Mutational analysis of a minibinder against an AcrR family regulator

The target is an AcrR family transcriptional regulator from Bacillales.

Target sequence: MPDDRQTEIERLNMHRLSNAESSRLTRTCIESALIALMQEKELQDISITEIVNHAGVSRTAYYRHYKSKEEILQSVMKEIVRKVVKAMKLQTPVHNSYDYWLRLFTAVHQHAERVQLLLRANFGEAILNEVTRRMLAPVSDYDAVSSYSAYFWGGAVYGVLLAWMRNGLLQSPEEMASICFQLVKGLSELRQ

Starting binder sequence: MSRVQRSLRRHLRRVERWYEENIEEVEELVDDEDVDEDDLDVLIRVLVFGIFLPLQKEFLKAVA

Folding the sequences together gives this model.
């Protein structure tokens, strides 16, 4: 059922909501507007006027929350990361890489439309940079083996996700997890 | 054990320690819609290290 807070009575009750909740509603409207406009045109071709008109917010309200269109996409990315991590339930121990792959692909699949949109907006480089930077942070500054191990595994995971998204999610999360698990297992068995 | 394998095992232990120290915090972080940059950093690291740990453990076990 839709939330009744969009009715006249719901609007009046919003005077009693915290400023944080009202602010979230405004940010959501702006984010949804940008996502919708990006179905039709490139980020660079979308004006602030189009965004605020589509979102139904004032230009003043827009600038209260964002300095640029890129900040809107950064906010969308943060929400996707949070929702993916939540869906993966990583507090429950992962038994093996198949289990992790399955949770990852399942979670990403749940949010695929927005992930694909970010990739079409050339946000893929930003995502890879954020992943790479974090992979290196707990490592000694001068341990080359550890650094390239992080790049190796991070790059492999990113590359698989990117290909899957670009191919239109043709494989199920289970099929993707099986493929990735067998690839890693196959490499181990070649040493035998 | 080779120098490369020793380095990889050392890195694995550091990542595992970080993961164990931070994973319980994640429950609250994923429910907070106003995630700041430090919290986002924790979320991304948990995601990335969650795959790194089992992959690297399985690889090192296989080459041992």
């Amino acid at each position: 059922m839709p939330d009744d807070r969009q009715t006249e009575i719901e609007r009046l009750n919003m005077h009693r909501l915290s400023n944080a909740e009202s602010s979230r509603l405004t940010r959501t409207c702006i984010e949804s507007a940008l996502i919708a406009l990006m179905q039709e045109k490139e980020l660079q071709d979308i004006s602030i006027t189009e965004i605020v008109n589509h979102a139904g917010v004032s230009r003043t309200a827009y600038y209260r929350h964002y300095k640029s269109k890129e900040e809107i996409l950064q906010s969308v990315m943060k929400e996707i990361v949070r929702k993916v991590v939540k869906a993966m339930k990583l507090q429950t121990p992962v038994h093996n890489s198949y289990d992790y792959w399955l949770r990852l692909f399942t979670a990403v699949h749940q949010h695929a439309e927005r992930v694909q949109l970010l990739l079409r907006a050339n946000f893929g480089e930003a995502i890879l940079n954020e992943v790479t930077r974090r992979m290196l942070a707990p490592v000694s500054d001068y341990d080359a083996v550890s650094s390239y191990s992080a790049y190796f595994w991070g790059g492999a995971v990113y590359g698989v996700l990117l290909a899957w998204m670009r191919n239109g999610l043709l494989q199920s999360p289970e099929e993707m997890a099986s493929i990735c698990f067998q690839l890693v297992k196959g490499l181990s068995e070649l040493r035998q | 054990m080779s120098r490369v394998q020793r380095s990889l095992r050392r890195h694995l232990r550091r990542v595992e320690r970080w993961y164990e120290e931070n994973i319980e915090e994640v429950e609250e972080l994923v429910d907070d819609e106003d995630v700041d940059e430090d919290d986002l950093d924790v979320l991304i690291r948990v995601l990335v290290f969650g795959i790194f740990l089992p992959l690297q453990k399985e690889f090192l076990k296989a080459v041992a």

All structures and outcomes here are computed predictions, and none has been tested experimentally.

1. L40G/L47I alters the binder's second helix, where Leu40 rests against target Lys78 and Val81, and Leu47 touches target Met88 and makes a backbone hydrogen bond to Tyr100. The variant shows a large loss of predicted affinity relative to the starting design. No reliable bound arrangement emerges. Glycine removes a hydrophobic side chain and favors helices poorly, but its effect cannot be separated from that of isoleucine.

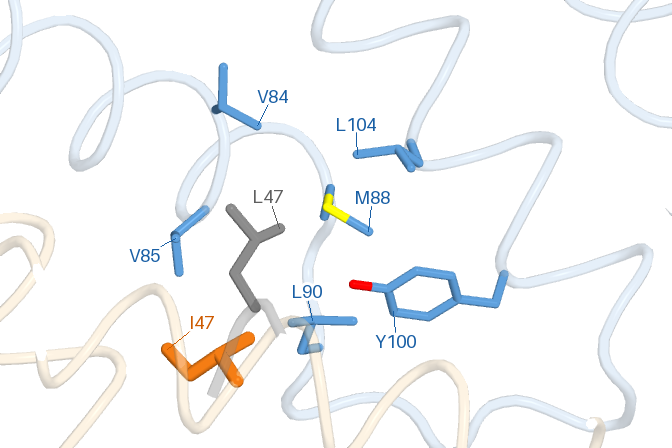
L47I overlaid on the starting pose near target Val85, Met88 and Tyr100, with the old side chain gray, the new one orange and target residues blue. Only one of the repeated predictions is pictured each time, with dashes for its possible hydrogen bonds; the text counts only contacts that most of the models share.

2. E27L replaces a first-helix glutamate that lies against target Gln91. The predicted effect on binding is unfavorable. Leucine still touches Gln91, while target Val139 exchanges binder His11 for Arg14. A polar neighbor may suit glutamate better, although the contacts offer little explanation.

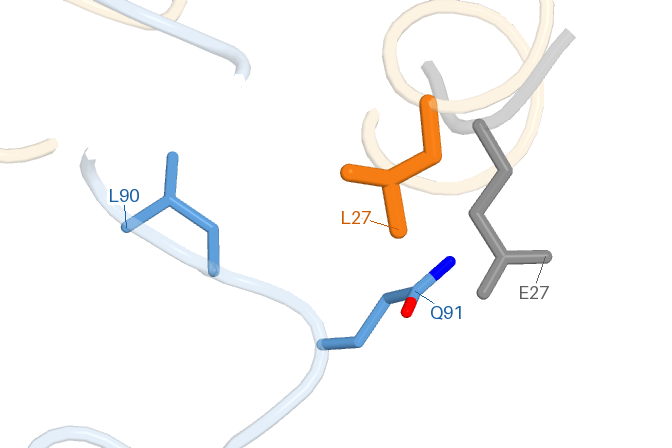
E27L beside target Leu90 and Gln91.

3. L40V/L55I changes binder Leu40 together with second-helix Leu55, which contacts target Ser97, Trp101, Trp153 and Val184. Predicted binding goes down. Val40 no longer reaches Val81, Ile55 loses Trp153, and the backbone bond from binder Leu47 to target Tyr100 disappears. Either β-branched replacement could fit less well than leucine.

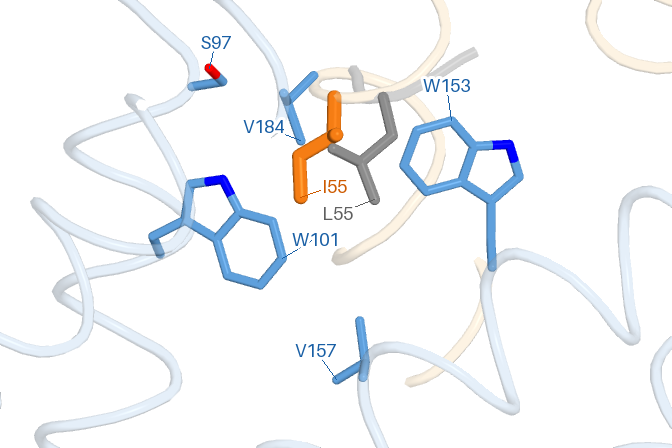
L55I among target Ser97, Trp101, Trp153 and Val184.

4. R14W/L47W places tryptophans at binder Arg14, which only grazes target Pro138 and Val139 from the first helix, and at Leu47, beside target Met88 and Tyr100. The result is a loss of predicted affinity. Trp14 meets Pro138, and Trp47 meets Val84, Val85 and Met88, but the Tyr100 hydrogen bond is gone and binder Leu43 leaves target Val85. The bulk at 47 may displace its neighbors, though neither mutation is tested alone.

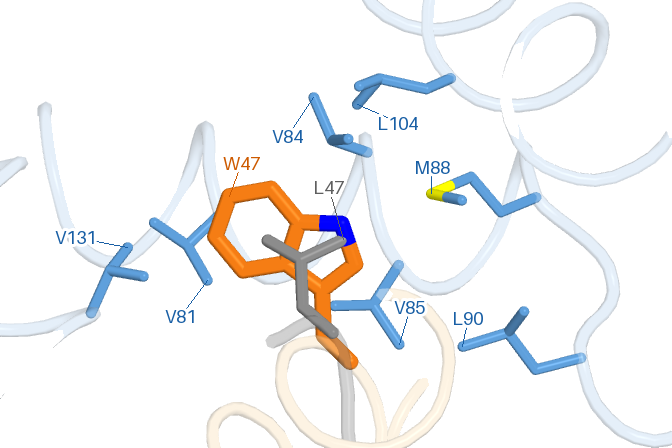
L47W near target Val84, Val85 and Met88.

5. E58H removes a glutamate, late in the binder's second helix, that hydrogen-bonds to both the backbone and side chain of target Ser97. The change is strongly unfavorable for predicted binding. The model cannot place this variant with confidence. A shorter, largely neutral imidazole probably cannot reproduce the carboxylate's hydrogen bonds.

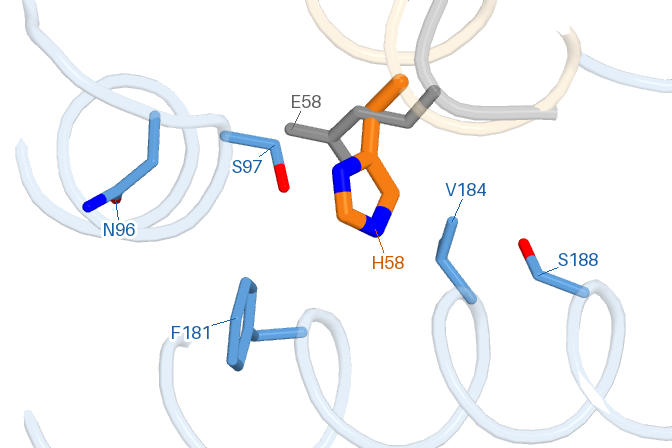
E58H near target Ser97, Val184 and Ser188.

6. L40Q makes the binder leucine facing target Lys78 and Val81 polar. Modelled binding weakens, and the starting design remains the running best. Gln40 retains Lys78 but loses Val81, and binder Val35 and Leu43 slip from target Arg82 and Val85, respectively. Taken with the glycine and valine variants, this suggests that the site needs a nonpolar side chain of sufficient reach.

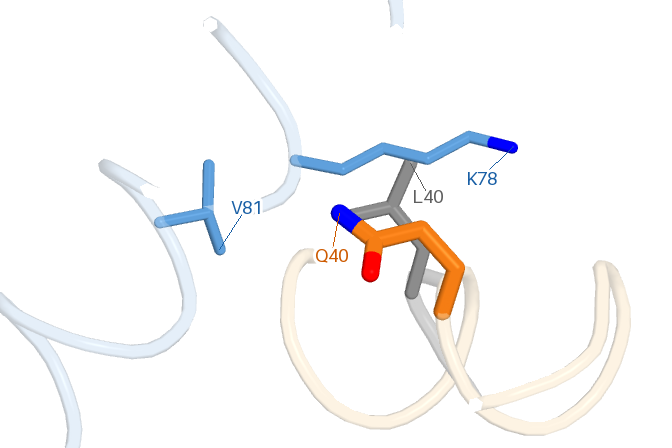
L40Q facing target Lys78 and Val81.

7. V30T/L43A alters both binder helices. Val30 touches target Val85 and Lys86 and makes a backbone hydrogen bond to Arg82, while Leu43 lies against Arg82 and Val85. Predicted affinity suffers a large loss, and no dependable complex is obtained. Adding a hydroxyl at one position and truncating the other plausibly erodes their shared hydrophobic cover of Val85.

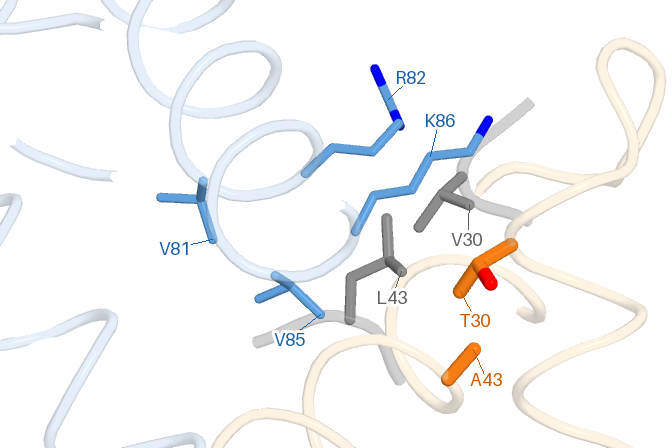
V30T/L43A around target Arg82, Val85 and Lys86.

8. H11Q/L53I changes first-helix His11, which touches target Val139 and Ser146, and second-helix Leu53, which has no persistent target contact. The predicted effect on binding is favorable, and this variant becomes the running best. Gln11 hydrogen-bonds to Ser149 and the backbone of Ser146. Binder Arg14 and Val15 now cover Val139, and binder Arg10 forms a salt bridge with target Asp141. The flexible amide seems well suited to the serines, but Ile53, despite making no steady contact, may also contribute.

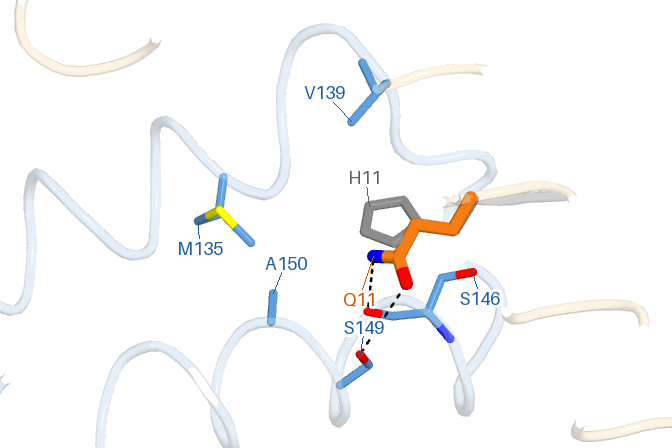
H11Q near target Val139, Ser146 and Ser149.

9. P54I replaces a proline within the binder's second helix that touches target Ser97. Predicted binding goes up, and the mutation is carried forward. Ile54 contacts target Val94, His95, Asn96 and Tyr100. Binder Tyr19 and Ile53 also reach Val94, and Tyr19 hydrogen-bonds to the backbone of target Gln91, although binder Ile23 and Glu27 leave that residue. Isoleucine probably helps by engaging this target loop, and restoring a backbone NH may also steady the helix.

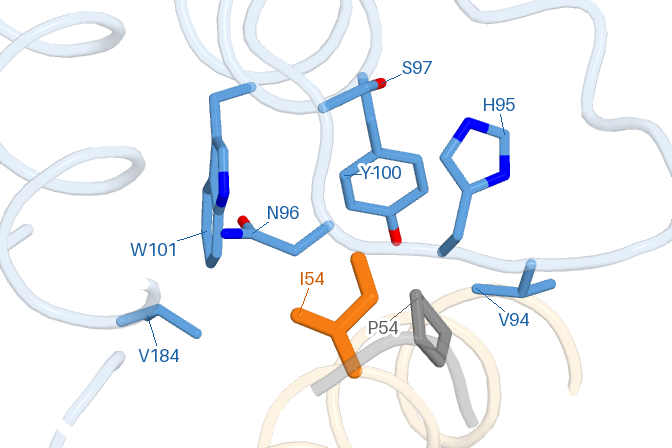
P54I beside target Val94, His95, Asn96 and Tyr100.

10. E33Y changes a glutamate in the loop between the binder's helices, which in the running best forms a salt bridge with target Arg24. The variant incurs a large loss of predicted affinity. Its position on the target becomes uncertain. Tyrosine cannot supply the negative charge, so this ion pair may be an important anchor.

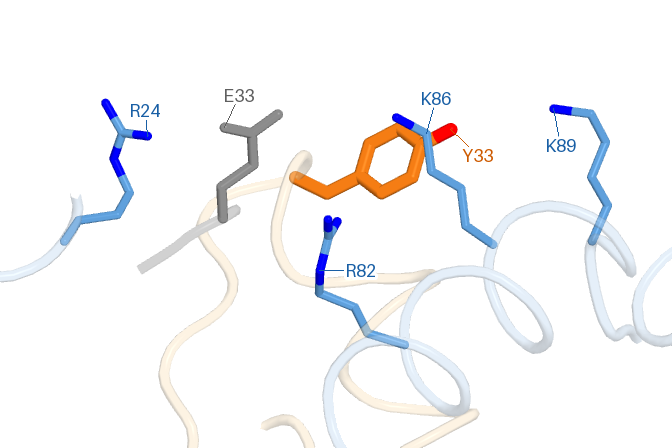
E33Y overlaid on the running best's pose near target Arg24, Arg82 and Lys86.

11. L40F puts an aromatic ring at binder Leu40, which by now touches only target Lys78. The effect is favorable for predicted binding, making this the running best. Phe40 spans Met77, Lys78 and Val81, and binder Ile44 and Arg45 gain target Met135, although the salt bridge between binder Asp41 and target Arg134 is lost. The ring appears to fill a nonpolar surface that valine and glutamine cover incompletely.

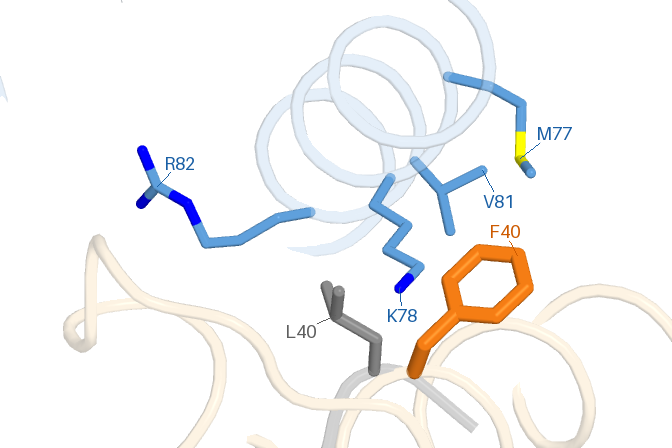
L40F against target Met77, Lys78 and Val81.

12. V46F/I51V changes the binder's second helix at Val46, which touches target Leu90, and Ile51, which contacts target Tyr100 and Val157 and makes a backbone hydrogen bond to Tyr100. Computed binding declines. Both new side chains keep these partners, but the hydrogen bond disappears, as do the contacts of binder Ile44 with target Met135 and binder Leu47 with target Val85. Crowding by Phe46 or looser packing by Val51 could be responsible.

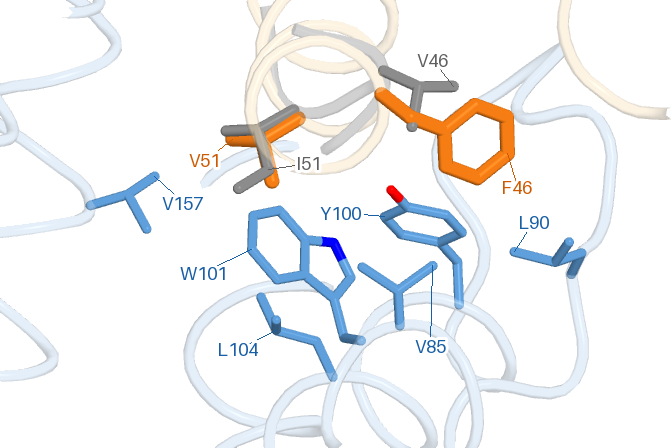
V46F/I51V near target Leu90, Tyr100 and Val157.

13. D31E lengthens the first-helix acidic residue that pairs with target Lys86. Predicted affinity is about level with the running best, and the mutation is not retained. Glu31 preserves the salt bridge, suggesting that the flexible lysine accommodates either length.

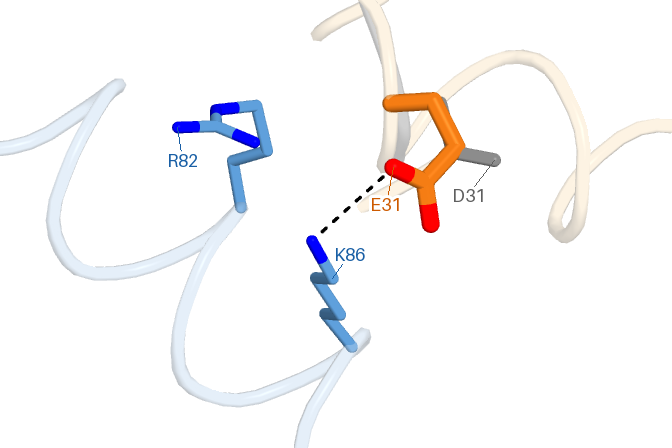
D31E near target Arg82 and Lys86.

14. V4T/I51V combines a mutation of binder Val4, which touches target Val145 from the start of the first helix, with the shortening of Ile51 beside target Tyr100 and Val157. The predicted effect on binding is roughly neutral, so the running best stands. Thr4 keeps Val145, and Val51 keeps Val157 and the backbone bond to Tyr100. This apparent tolerance makes Phe46 the likelier cause of the decline in variant 12, without proving it.

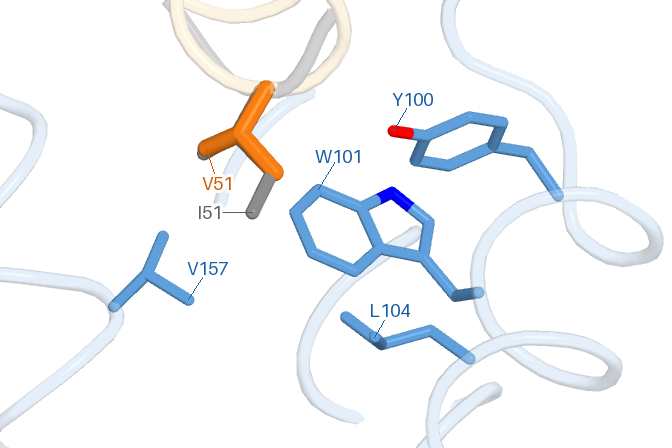
I51V near target Tyr100 and Val157.

15. D41I/E58Q neutralizes binder Asp41, now against target Met135, and binder Glu58, which now touches target Val184 and Ser188 and hydrogen-bonds to the latter. Predicted binding falls. Ile41 contacts Val131 and Arg134, while Gln58 keeps only Val184. The bonds from binder Tyr19 to target Gln91 and from binder Ile51 to target Tyr100 also disappear. As with E58H, a role for the carboxylate is plausible, but Ile41 may share responsibility.

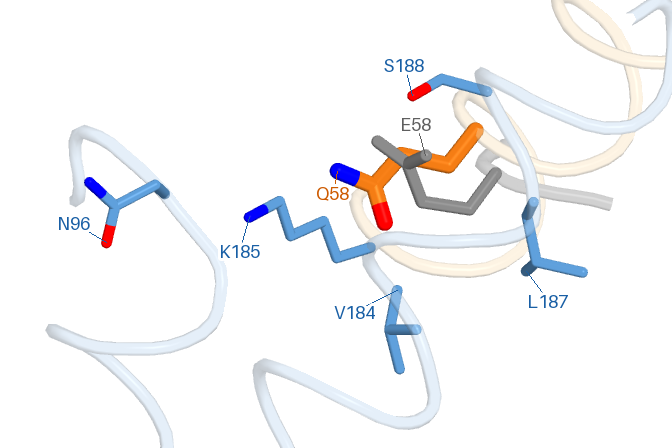
E58Q near target Val184 and Ser188.

The best design overall is variant 11, which carries H11Q/L40F/L53I/P54I. It has a confidently modelled interface and is predicted to bind far better than the starting design.

Final binder sequence: MSRVQRSLRRQLRRVERWYEENIEEVEELVDDEDVDEDDFDVLIRVLVFGIFIILQKEFLKAVA

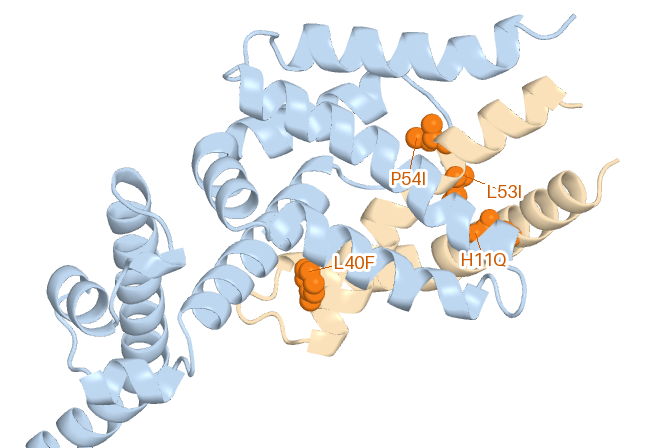
The final complex, with the target pale blue, the binder pale orange and side chains that differ from the start shown as orange spheres.

For this target, the predictions favor a largely hydrophobic second helix in the binder. Position 40 does best with a large nonpolar side chain, phenylalanine, against target Met77, Lys78 and Val81, and position 54 with isoleucine against the target's Val94 loop and Tyr100. Binder Val30, Leu43 and Leu47 cover the target around Val85 and Met88, while binder Phe52, Leu55 and Phe59 surround target Trp153.

Around this core, the predictions favor matched polar groups: binder Gln11, introduced with Ile53, toward target Ser146 and Ser149; binder Glu33 toward target Arg24; either acid at binder position 31 toward target Lys86; and binder Glu58 toward target Ser188. They argue against a polar residue at 40, leucine at 27, and replacing the glutamates at 33 and 58. Paired mutations also suggest, less certainly, avoiding smaller side chains at 40 and 43, threonine at 30, isoleucine at 55 and bulky aromatic rings at 46 and 47.